Mutating a nanobody against a DUF3297 family protein

The target is a DUF3297 family protein from Undibacterium luofuense: MNAPTRPPIPDQLSIDPKSPHFNAAVLEHDIGIRINGKQRNDVEEFCISEGWIKVAAGRARDRYGRAMLVKIKGTVEAFYLDESAA

The starting nanobody, numbered sequentially along its chain, is: QVQLQESGGGLVQAGGSLRLSCAASGGDVLFRHMAWFRQAPGKAREFAAGIGANGRRTDYEDSVKGRFTISRDNAKNTMYLQMNSLKPEDTAVYYCAADASITPIPLGQEDNYDYWGKGTQVTVSS

All structures and outcomes here are computed predictions, and none has been measured.

The first mutant has glutamate in place of Asp28 and threonine in place of Ile102. In the starting design, our reference, Asp28 in CDR1 forms a salt bridge with target Lys18. Ile102 in CDR3 lies against target Leu13, Ile15, Leu27, Ile31, Glu44 and Phe46. Against the target, the pair makes for a far worse predicted binder. No reliable pose emerges, perhaps because threonine is too small and polar for this largely hydrophobic pocket.

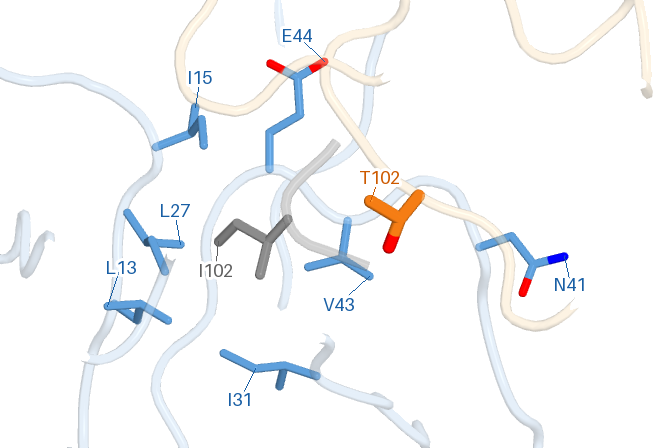
Threonine in place of Ile102, overlaid on the reference pose, with the old side chain gray, the new one orange and target residues, including Leu13, Ile15 and Leu27, blue. The close-ups each come from a single predicted structure, whose polar contacts are dashed; the description keeps to bonds found in a majority of the models.

Let's talk about tyrosine in place of Val29, which touches target Arg66, together with arginine in place of Ile102 in the pocket. They badly hurt predicted binding. The mutant cannot be placed with confidence. Burying a charge among nonpolar groups is costly, so arginine is the likelier culprit.

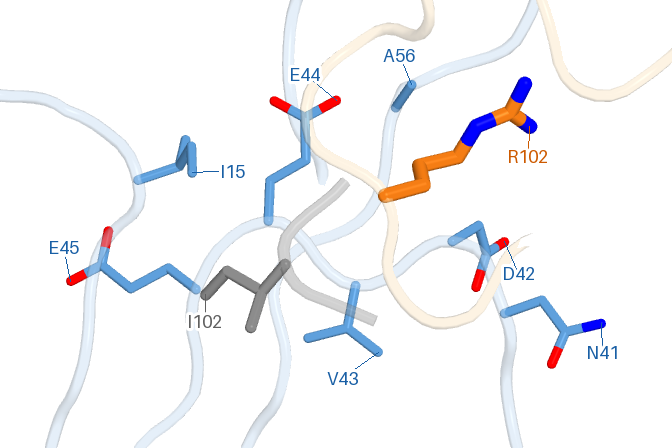
Arginine in place of Ile102, overlaid on the reference pose near target Ile15, Val43 and Glu44.

Next come lysine in place of Ala100 and arginine in place of Ser101, both in CDR3. The alanine grazes target Ile15 and Glu44, and the serine rests on target Asp42. Benchmarked against the reference, this mutant ranks far lower for predicted binding. Its pose is uncertain. Despite the nearby acids, two long cations may crowd the pocket entrance.

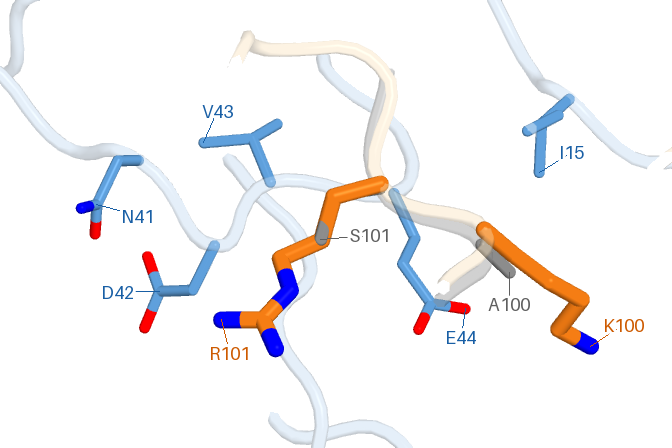
Lysine in place of Ala100 and arginine in place of Ser101, near target Ile15, Asp42 and Glu44.

Now take lysine in place of Arg32 and arginine in place of Pro104. Arg32 in CDR1 touches target Ile15 and Leu27, hydrogen bonding to the latter's backbone, while Pro104 in CDR3 meets target Asp30 and Leu81. Predicted binding is stronger than that of the reference, and both mutations are carried forward. Lys32 bonds to the backbones of target Leu27 and His29. Arg104 keeps proline's contacts, adding a salt bridge to target Asp30 and a backbone hydrogen bond to target Ile31. Proline has neither a charge nor a backbone NH, which may explain the gain, although either mutation could contribute.

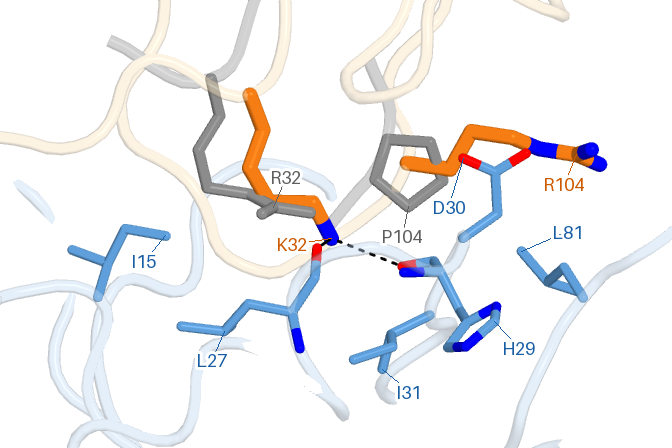
Lysine in place of Arg32 and arginine in place of Pro104, with target Leu27, His29, Asp30 and Ile31.

Asp114 in CDR3 sits near the like charge of target Glu44, and its backbone bonds to target Arg61. If glutamate is engineered in place of Asp114, the target is expected to find an essentially unchanged partner. Both features persist, as one might expect with charge conserved, and binder Asn54 gains a bond to the backbone of target Glu28. The mutation is not kept.

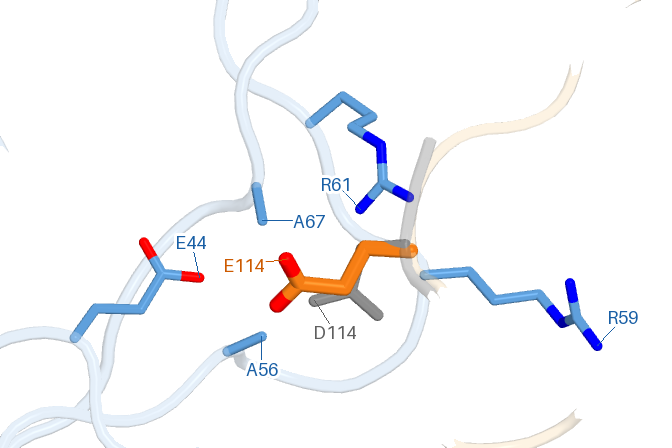
Glutamate in place of Asp114, near target Glu44, Arg59 and Arg61.

Gln109 in CDR3 has no lasting contact with the target. Glutamate in place of Gln109 makes for about the same predicted binding. The Asn54 bond appears again, but the glutamate finds no steady partner, which probably explains why its charge matters little. The reference stands.

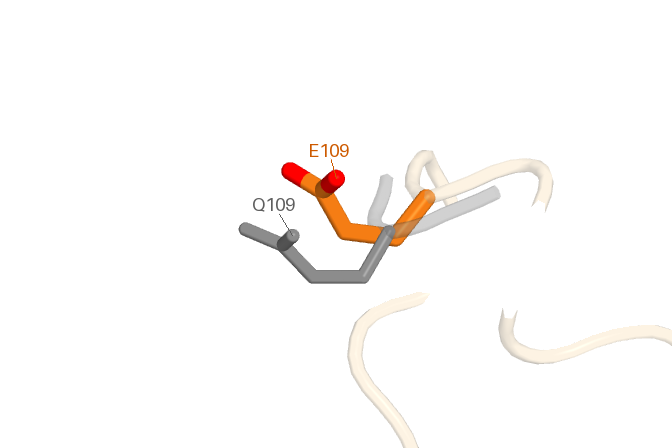
Glutamate in place of Gln109, with no target residue near enough to draw.

Let's talk about glycine in place of Ala100, at the pocket's edge, and methionine in place of Ile102, which fills the pocket and pairs its backbone with that of target Val43. Together they hurt predicted binding. Methionine still occupies the pocket but loses that backbone bond and the contact with target Ile31, and several surrounding contacts shift. Two more flexible residues may hold the loop's shape less well.

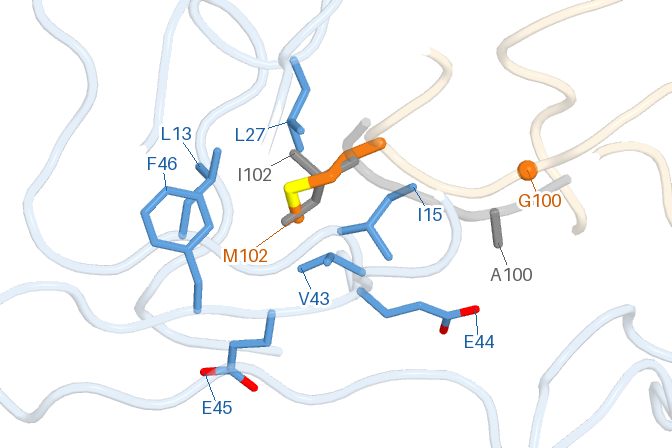
Glycine in place of Ala100 and methionine in place of Ile102, with target Ile15, Leu27, Val43 and Phe46.

Another mutant combines threonine in place of the pocket residue Ile102 with tyrosine in place of Arg104, the partner of target Asp30. Compared with the reference, it ranks far lower for predicted binding. There is no dependable pose to inspect, but giving up both hydrophobic bulk and a salt bridge is a plausible cause.

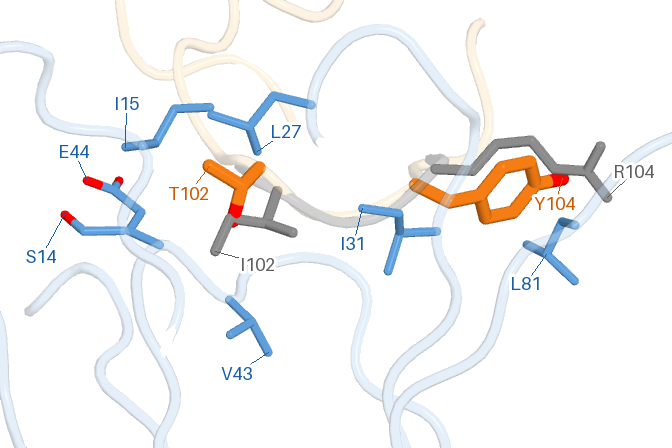
Threonine in place of Ile102 and tyrosine in place of Arg104, overlaid on the reference pose near target Ile15, Ile31 and Leu81.

Consider leucine in place of Arg57 and asparagine in place of Ser101. Arg57 in CDR2 only brushes target Asp30, while Ser101 touches target Asp42 and bonds to the backbone of target Asn41. Predicted binding is far weaker than that of the reference. No convincing complex forms. Asparagine may fit poorly beside the pocket, or the arginine's charge may matter more than its light contact suggests.

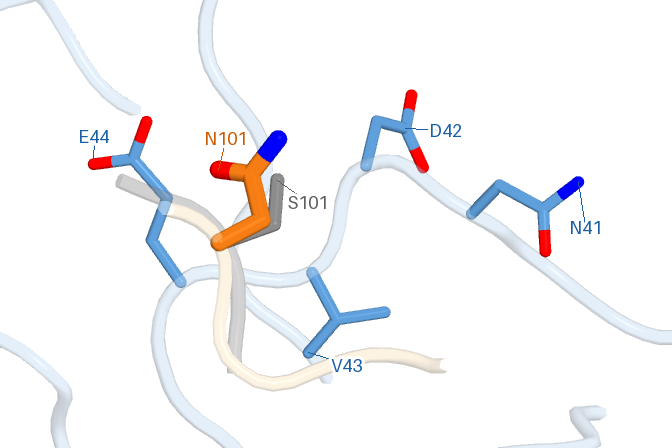
Asparagine in place of Ser101, near target Asn41 and Asp42.

Arg104 pairs with target Asp30, and Tyr115 in CDR3 bonds to the backbone of target Ala67. If we put leucine in place of Arg104 and serine in place of Tyr115, the target is predicted to find a much looser partner. The pose is unresolved. Leucine cannot form the salt bridge, but neither could the original proline, so that loss is probably only part of the explanation.

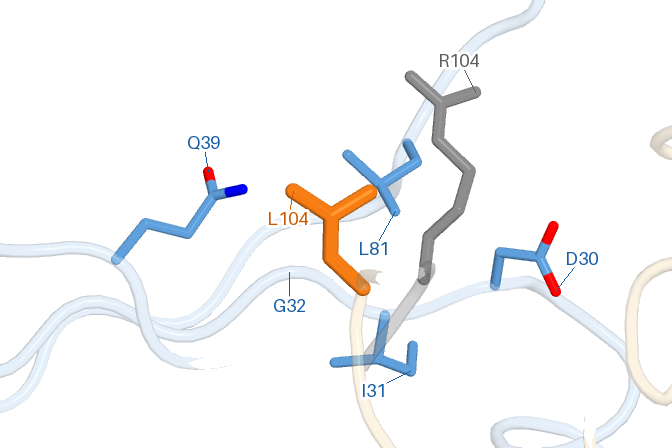
Leucine in place of Arg104, near target Asp30, Ile31 and Leu81.

Leu30 in CDR1 lies on target Ile15, Phe22 and Leu27, while Tyr115 has its bond to target Ala67. Against the target, threonine in place of Leu30 with histidine in place of Tyr115 makes for a worse predicted binder. Neither new residue holds a steady contact. Binder Phe31 now touches target Phe22 and Ala24, but Lys32 lets go of target Ile15 and His29. Threonine is probably too small and polar for this patch, though histidine may share the blame.

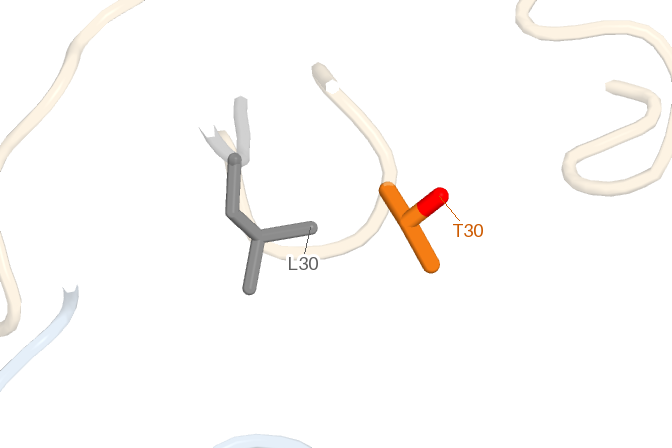
Threonine in place of Leu30, with the reference binder overlaid on the new pose and no target residue near enough to draw.

Let's talk about serine in place of Ala100 and asparagine in place of Thr103. The alanine hardly reaches the target, whereas Thr103 in CDR3 contacts target Ile33, Asn41 and Val43 and bonds to the backbones of target Asn41 and Asp42. The pair hurts predicted binding. Serine stays peripheral, and asparagine bonds to the backbones of target Arg40, Asp42 and Val43. However, binder Arg104 loses its hold on target Ile31 and Leu81, suggesting that the new bonds come at the price of a displaced loop.

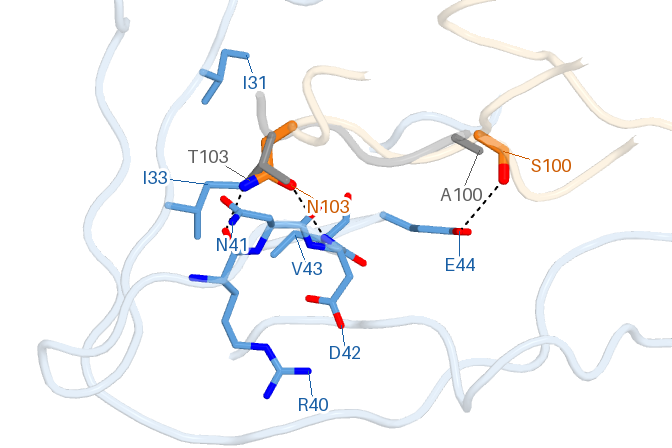
Serine in place of Ala100 and asparagine in place of Thr103, with target Ile33, Arg40, Asp42 and Val43.

Next are tyrosine in place of Leu30, on the patch formed by target Ile15, Phe22 and Leu27, and valine in place of Ala53, a CDR2 residue that skims target Leu27 and Glu28. Benchmarked against the reference, this mutant ranks far higher for predicted binding and replaces it. Tyr30 covers the same patch, Val53 settles against target Glu28, and Ile102 also reaches target Ile33. Larger side chains probably fill the interface better, though we cannot divide the credit between them.

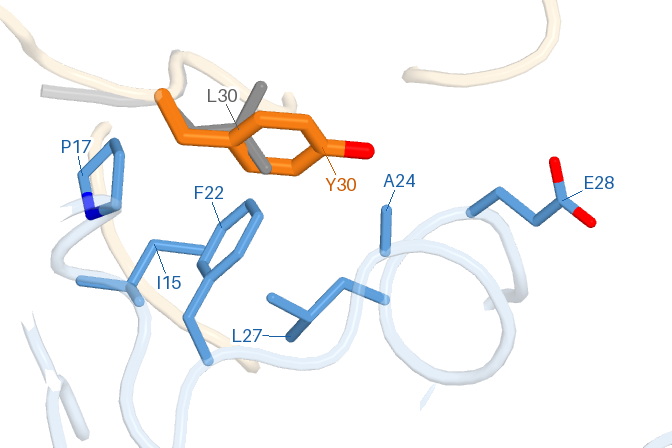
Tyrosine in place of Leu30, with target Ile15, Pro17, Phe22 and Leu27.

Now assess valine in place of Tyr30, on that same patch, with aspartate in place of Arg104, opposite target Asp30. Predicted binding is far weaker than that of the reference. Val30 touches target Ile15, Pro17 and Phe22 but misses Leu27. Asp104 keeps the backbone bond to target Ile31 yet sets a negative charge beside target Asp30, and Ile102 loses part of its pocket packing. Repulsion and reduced bulk probably both contribute.

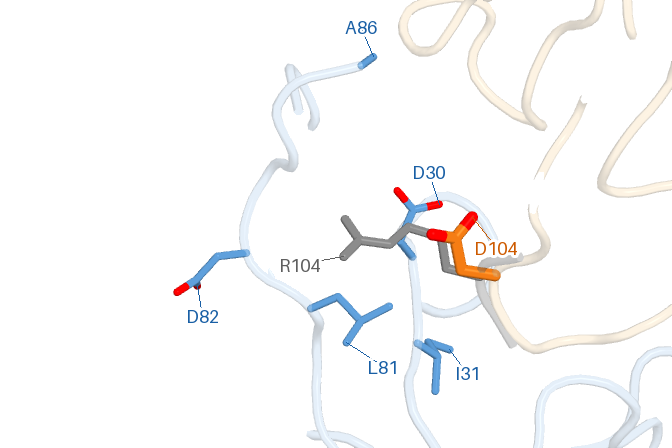
Aspartate in place of Arg104, with target Asp30, Ile31 and Leu81.

Ser101 rests on target Asp42 and bonds to the backbone of target Asn41. If valine is engineered in place of Ser101, the target is predicted to find a tighter partner, and this mutant becomes the reference. Valine gives up the hydrogen bond but keeps the packing. Farther along CDR3, the backbones of Asp111 and Tyr113 now bond to target Arg59, and Asp114 gains a salt bridge to it while losing its backbone bond to target Arg61. Here a single mutation earns the credit, perhaps because its compact, branched side chain steadies the loop.

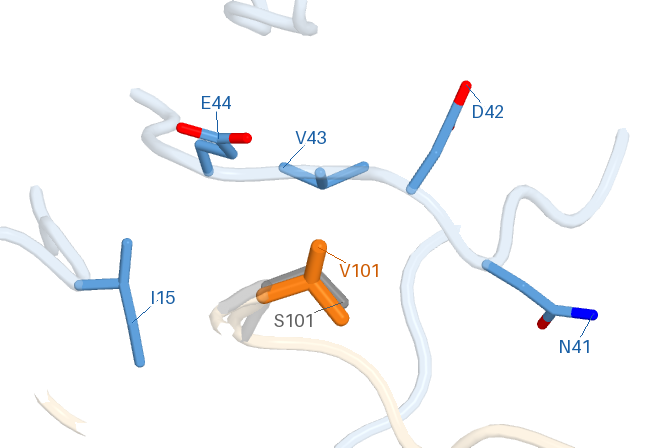
Valine in place of Ser101, with target Asn41, Asp42 and Val43.

Asp114 now forms salt bridges with target Arg59 and Arg61. Against the target, tyrosine in place of Asp114 makes for a roughly unchanged predicted binder, so the reference stays. The ring lies against target Ala56, Arg59 and Arg61, and binder Asp28 loses its salt bridge to target Lys18. Added packing may offset the lost charge pairs.

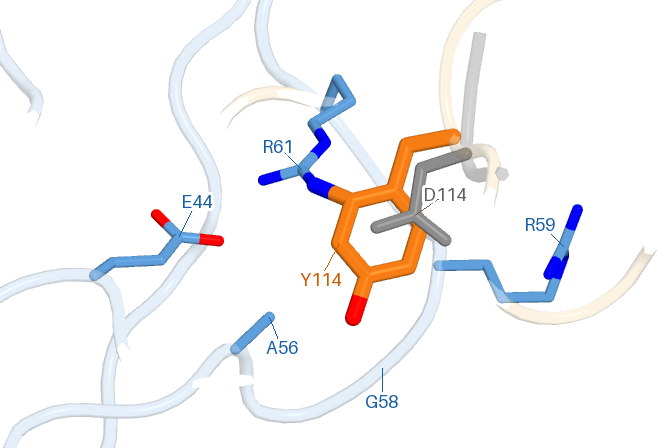
Tyrosine in place of Asp114, with target Ala56, Arg59 and Arg61.

The best design carries Tyr30, Lys32, Val53, Val101 and Arg104. It has a confidently modelled interface and is predicted to bind far better than the starting nanobody: QVQLQESGGGLVQAGGSLRLSCAASGGDVYFKHMAWFRQAPGKAREFAAGIGVNGRRTDYEDSVKGRFTISRDNAKNTMYLQMNSLKPEDTAVYYCAADAVITRIPLGQEDNYDYWGKGTQVTVSS

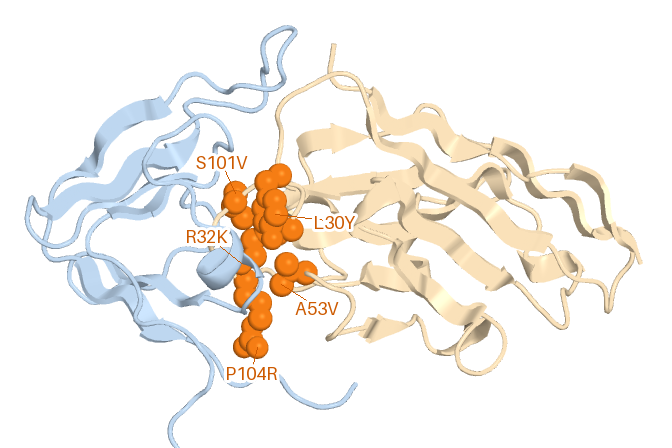
The whole final complex, with the target pale blue, the binder pale orange and the side chains that differ from the start as orange spheres.

The predictions favor an interface centered on binder positions 101 to 104. They prefer compact valine at 101, isoleucine at 102 for the hydrophobic pocket, threonine at 103 against the target backbone, and arginine at 104 opposite target Asp30. In support, they favor a large aromatic residue at 30, lysine at 32 and valine at 53. Apart from valine at 101, these preferences are inferred from paired mutations. Positions 109 and 114 tolerate the replacements tried.

The same predictions argue against polar or charged residues at 102, long cations at 100 and 101, extra flexibility around the pocket, small side chains at 30, and giving up or reversing the positive charge at 104.